Q: An aspartate on a loop of the target, an archaeal PRC-barrel domain-containing protein, lies among arginine, phenylalanine, leucine and tryptophan side chains of a designed nanobody. How is the interface built around it?

The target sequence is: MVLLSDMYGKQIISNEGKRIGTVEDLIIDFEEGKIASMLTVKIDSLIRSDHTAQLLKKNSVSYDRVKNVSETVIVGASEAKR

The starting nanobody is: QVQLQESGGGLVQAGGSLRLSCTTSGFTSNIVALSWFRQAPGEEREFVGAINRNGGSTDYADSVKGRFTISRDNAKNTFYLQMNSLKTEDTAVYYCAALALLLSSVLRFRLYWGQGTQVTVSS

A: Every structure here is a model, and every binding outcome is predicted from those models, not measured. Numbering runs sequentially along each chain and follows no antibody scheme.

That aspartate is target D50, which forms a salt bridge with binder R45 and touches binder F37, L111 and W113. Nearby, target R48 pairs with binder D59. The nanobody's CDR1 and CDR2 loops meet target I27, F30, E31, I43 and I47, while CDR3 covers a helix at target T52, A53 and L56 and strands around D29 and A36.

Q: What does L101N do in the first round?

A: It underperforms the starting sequence in silico. Binder L101, in CDR3, rests against target D29. The asparagine variant cannot be placed reliably on the target, so its contacts are unknown. Leucine's larger, nonpolar surface may matter here, even beside a charged residue.

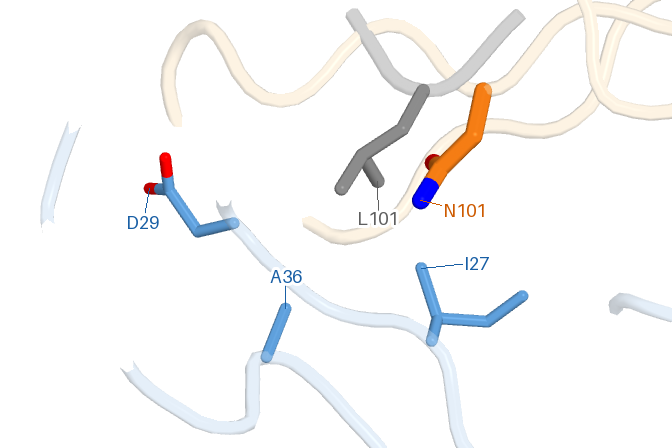
L101N with target I27, D29 and A36, showing the old side chain in gray, the new one in orange and target residues in blue. In every panel, a dashed line is a polar contact in that particular model; a bond that most other predictions lack is treated as absent in the text.

Q: What about R53W, in CDR2?

A: This mutation is expected to reduce affinity. Binder R53 lies against target F30, and although tryptophan could in principle stack on that ring, no dependable binding geometry emerges to explain the result. The starting design remains the parent sequence, the best so far and the base for the next round.

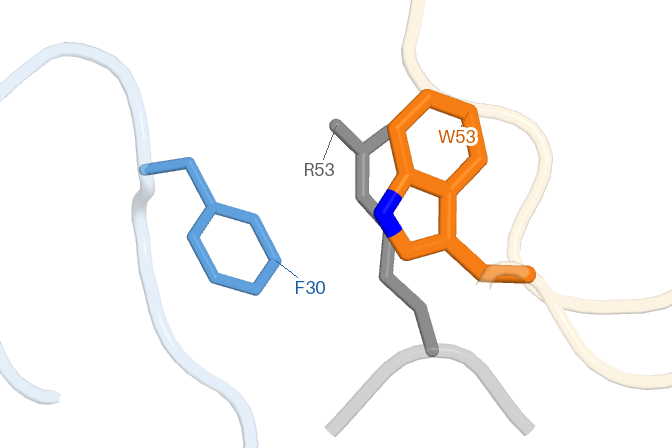
Binder mutation R53W beside target F30.

Q: How does N30D fare in CDR1?

A: It underperforms in silico and is dropped. Binder N30 only grazes target D29 and E31. Aspartate would bring a negative charge toward those acidic residues, so repulsion is a plausible cause, though the variant's placement is too uncertain to show it.

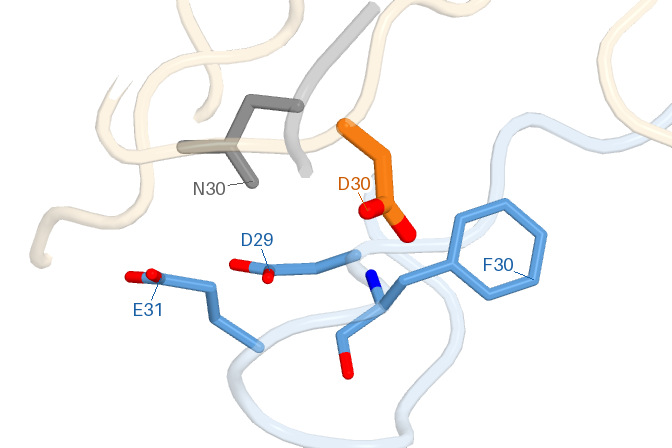
N30D laid onto the parent's pose, with target D29, F30 and E31.

Q: And A50L, in CDR2?

A: Reduced affinity is expected, so alanine stays. The methyl group of binder A50 sits against target I47. Leucine may be too bulky for that space, but there is no trustworthy model of its contacts.

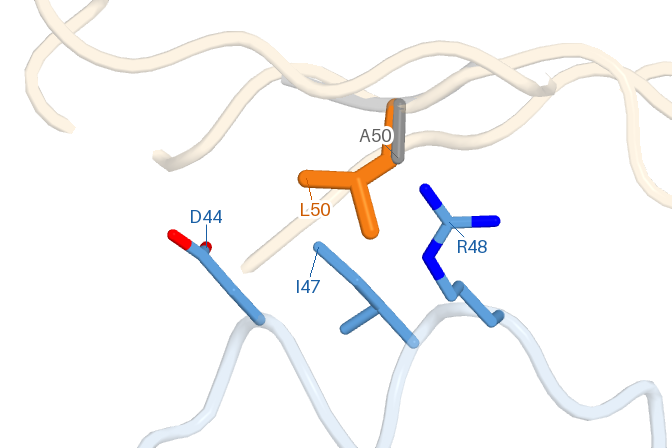
A50L superposed on the parent's pose, near target D44, I47 and R48.

Q: What happens with L99I, in CDR3?

A: It outperforms the parent sequence by a wide margin in silico and is carried forward. Both side chains touch target T52, A53 and L56, so the visible differences lie elsewhere in the loop. The backbones of binder S104 and V106 gain hydrogen bonds to target S62 and K57, respectively, and binder F109 reaches K57. Meanwhile, binder L101 and S104 lose contact with target D29. Isoleucine branches closer to the backbone than leucine, which may settle CDR3 into a better-fitting shape.

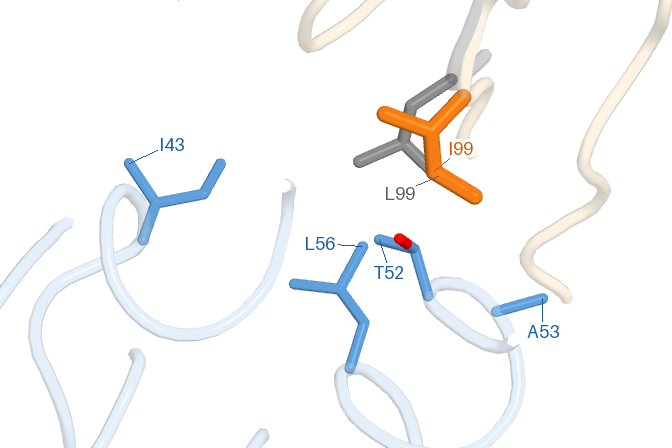
L99I with target I43, T52, A53 and L56.

Q: With I99 in place, what does S104N do?

A: It is expected to reduce affinity sharply. In the parent sequence, binder S104 touches target A36 and hydrogen-bonds through its backbone to target S62. The variant has no reliable placement. Perhaps the larger amide fits poorly where CDR3 approaches the strands. Serine stays.

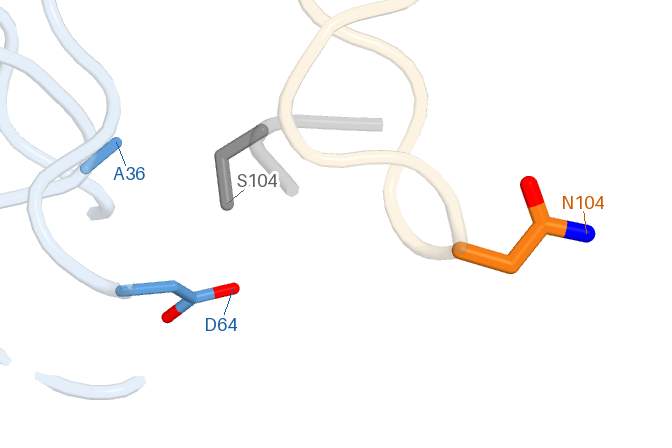
S104N laid onto the parent's pose, with target A36 and D64.

Q: How about V32L, in CDR1?

A: This one is expected to enhance affinity, and it joins I99 in the parent sequence. Leucine keeps valine's contact with target I27. Around it, binder F27 now meets target E31, and binder N30 touches and hydrogen-bonds to target D29. Some contacts go: binder N52 with target I43, binder N54 with the target L26 backbone, and the binder S104 backbone with target S62. The longer side chain seems to seat CDR1 well enough to outweigh those losses.

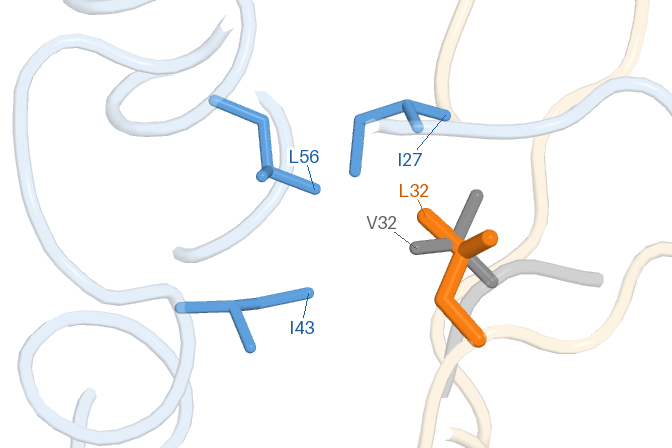
V32L with target I27, I43 and L56.

Q: What comes of N30G?

A: It underperforms badly in silico and is discarded. Binder N30 now lies against target D29 and hydrogen-bonds to both that residue and the backbone of target F30. Glycine removes the side chain and adds flexibility. Either could unseat CDR1, though the variant's geometry is too doubtful to tell.

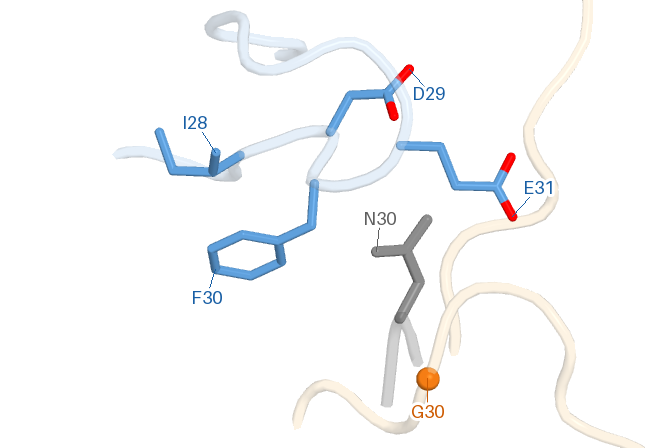
N30G with target I28, D29, F30 and E31.

Q: And L107M, in CDR3?

A: A large reduction in affinity is expected, so leucine stays. Methionine touches the same target residues, A36, S37 and S62. Binder L103 and F109 even gain contacts, with target D29 and S60 respectively. In CDR1, however, F27 and S29 lose their packing against target E31, and N30 loses its hydrogen bond to target D29. An unbranched side chain here may shift the binder at CDR1's expense.

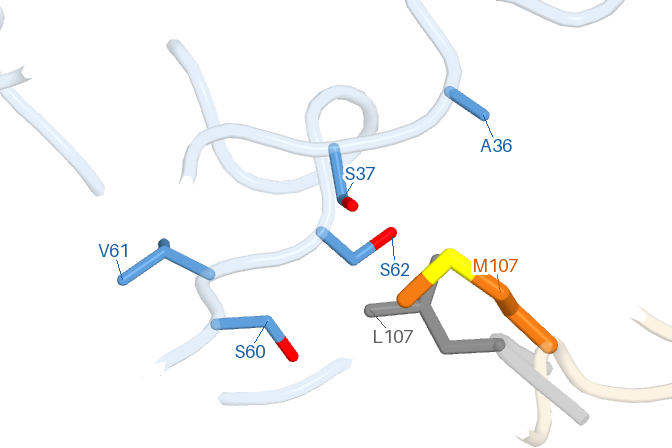
L107M with target A36, S37, S60, V61 and S62.

Q: What does L103S do in the same loop?

A: It outperforms the parent sequence in silico and is kept alongside L32 and I99. Neither leucine nor serine at this position makes a lasting contact with the target, so contacts do not explain the gain. One possibility is that a small polar residue better suits a spot left facing water.

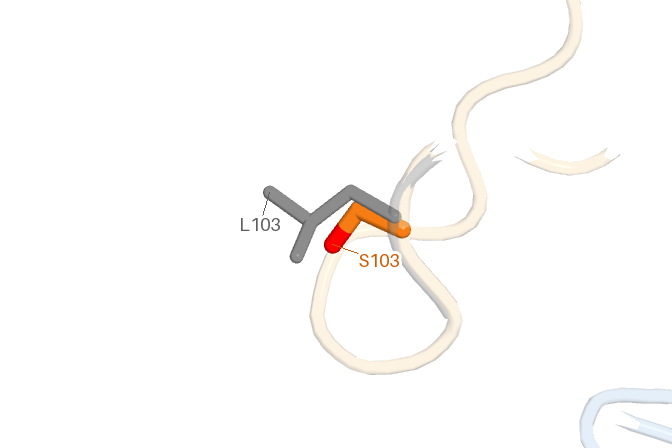
L103S, with no target residue close enough to be drawn.

Q: How does S35R, in CDR1, turn out?

A: It underperforms heavily in silico and is dropped. Binder S35 hydrogen-bonds to the backbone of target I47. Arginine retains that bond, lies against I47, and adds bonds to target T52 and the S49 backbone, but binder A33 loses its contact with I47. Fitting a long, charged side chain here probably costs more than the new bonds return.

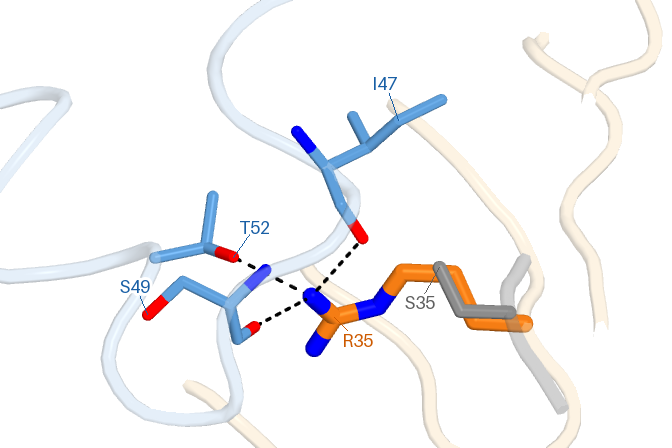
S35R with target I47, S49 and T52.

Q: What about F109L, in CDR3?

A: It is expected to reduce affinity greatly. The ring of binder F109 spans target I27, A53, L56 and K57. With leucine, the nanobody adopts a different pose, in which this residue meets target D25, I27 and I43 and forms a backbone-to-backbone hydrogen bond with target I28. That suggests the ring anchors the original arrangement between strand and helix. Phenylalanine stays.

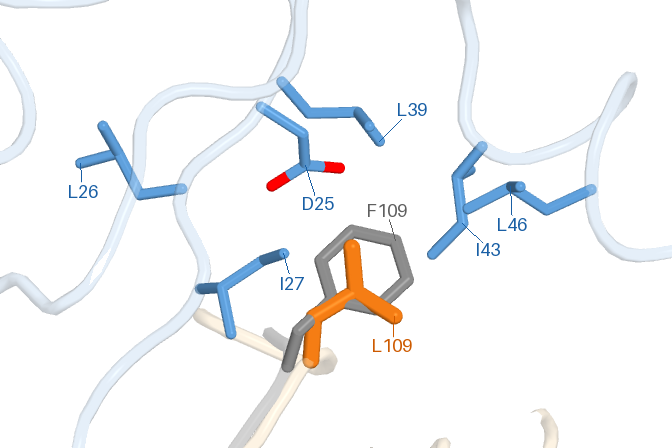
F109L, with the old binder laid onto the new pose, near target D25, I27 and I43.

Q: And S104R?

A: In silico it underperforms the parent sequence, where binder S104 currently touches target D29 and A36 and hydrogen-bonds to D29. Arginine still touches both and forms salt bridges with target D29, E32 and D64, but it also presses against positively charged target K34. That repulsion, or the cost of confining a long side chain, may outweigh the salt bridges.

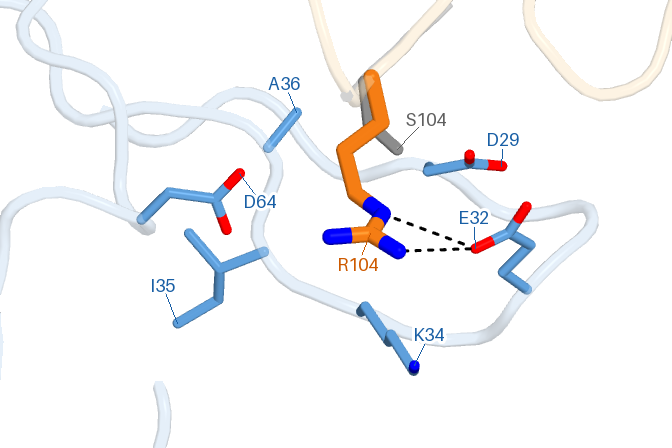
S104R with target D29, E32, K34, A36 and D64.

Q: How does R53W behave in the current parent sequence?

A: Expected affinity is about unchanged, and arginine is retained. Binder R53 rests on target F30, whereas tryptophan finds no consistent partner, so that contact seems dispensable here. The same mutation underperforms in silico in the starting design, so its effect appears to depend on the surrounding sequence.

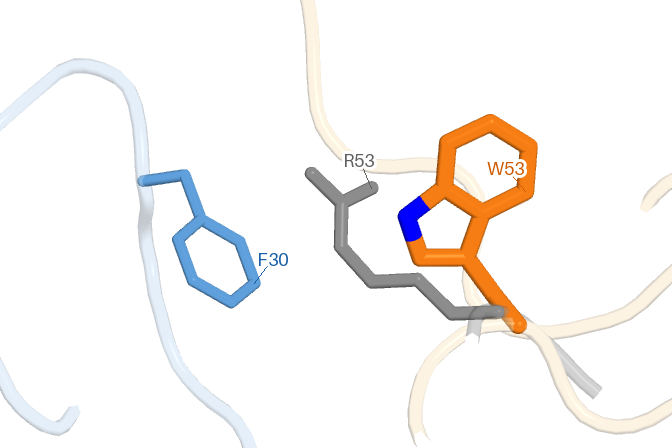
R53W in the current parent sequence, with target F30.

Q: What is the result for S104Q?

A: Affinity is expected to fall, so it is not kept. Glutamine gives up serine's contacts with target D29. It touches target A36 and D64 and hydrogen-bonds to D64 and the A36 backbone, while its own backbone bonds to target S62. Binder N54 and F109 gain contacts too, but binder N30 loses its hold on target D29 and F30. Accommodating the larger residue may again come at CDR1's expense.

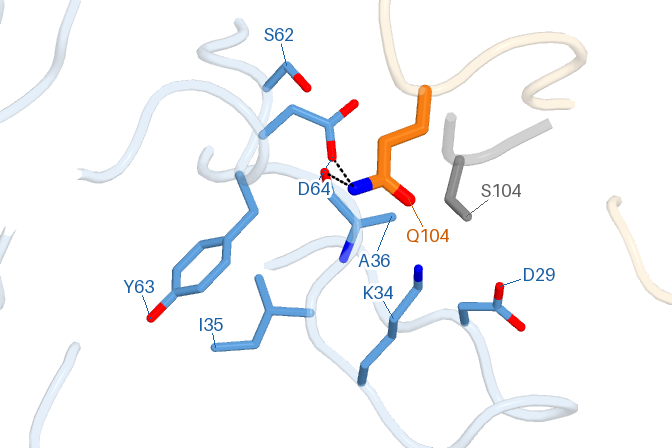
S104Q with target D29, A36, S62 and D64.

Q: What does A33Y do in CDR1?

A: It performs on a par with the parent sequence in silico, and alanine stays. Tyrosine preserves the contact with target I47, reaches target I43 and hydrogen-bonds to target D44, while binder A50 loses contact with I47. There appears to be room for the ring, with gains and losses roughly cancelling.

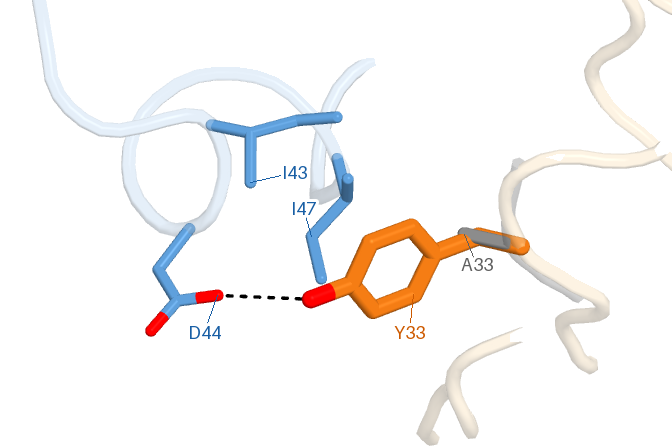
A33Y with target I43, D44 and I47.

Q: How about S104Y?

A: It underperforms by a wide margin in silico and is discarded. Tyrosine still touches target D29 and A36 but lacks serine's hydrogen bond to D29. Binder N30 also loses its contacts with target D29 and F30, as it does with glutamine. Asparagine, arginine, glutamine and tyrosine all fall short at this position, which suggests that serine's small size matters.

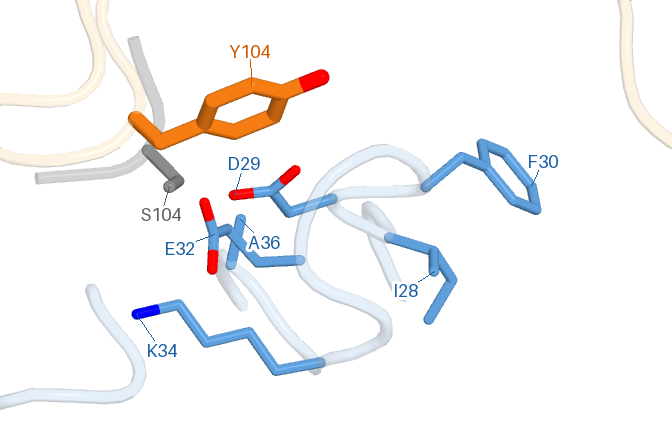
S104Y with target D29, F30, K34 and A36.

Q: And D59Y, in CDR2?

A: Little change in affinity is expected, and the mutation is not carried forward. Binder D59 forms a salt bridge with target R48, while tyrosine lies against target D44 and I47. The new packing may compensate for the lost charge pair.

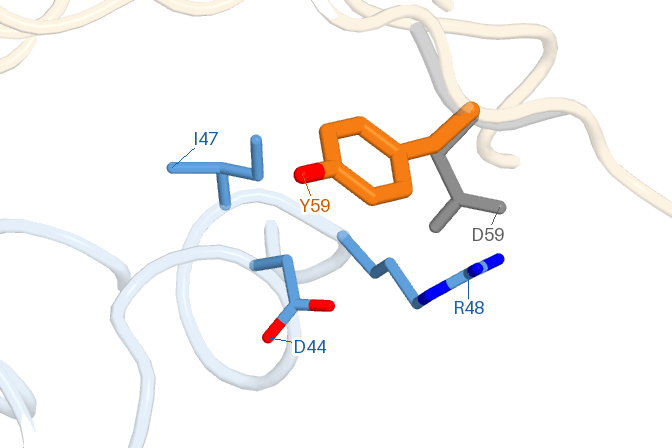
D59Y with target D44, I47 and R48.

Q: Which design is best overall?

A: The one carrying V32L, L99I and L103S. It far outperforms the starting nanobody in silico, and its interface is predicted with confidence.

Its sequence is: QVQLQESGGGLVQAGGSLRLSCTTSGFTSNILALSWFRQAPGEEREFVGAINRNGGSTDYADSVKGRFTISRDNAKNTFYLQMNSLKTEDTAVYYCAAIALLSSSVLRFRLYWGQGTQVTVSS

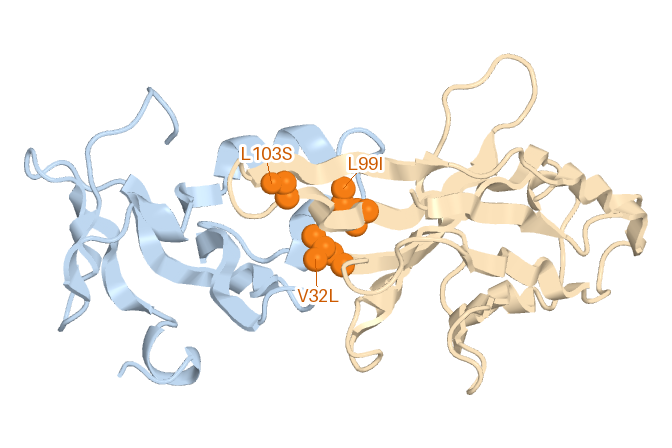
The whole final complex, with the target pale blue, the binder pale orange and the side chains changed by V32L, L99I and L103S as orange spheres.

Q: What does this target want from a binder?

A: The predictions favor a hydrophobic center with particular shapes: binder I99 against target T52, A53 and L56, binder L32 against target I27 and I43, and aromatic F109 spanning strand and helix. Branched L107 suits the surface at target A36, S37 and S62. Leucine is also preferred to asparagine at binder position 101, while serine is preferred to leucine at 103, which lacks a steady contact.

At the acidic edge, the models favor compact, neutral hydrogen-bonding residues, with binder N30 and S104 both engaging target D29. Small residues, S35 and A50, are favored beside target I47. Binder F37, R45, F47, L111 and W113 enclose target R48 to D50, though no round tests them. Binder positions 33 and 59 tolerate tyrosine, and 53 tolerates tryptophan in the final background, all without predicted gain.

The predictions argue against enlarging binder positions 35, 50 or 104, putting aspartate or glycine at 30, and treating hydrophobic residues as interchangeable at 107 or 109. Extra hydrogen bonds and salt bridges do not by themselves raise expected affinity, and the favored design keeps CDR1 and CDR3 seated on the target together.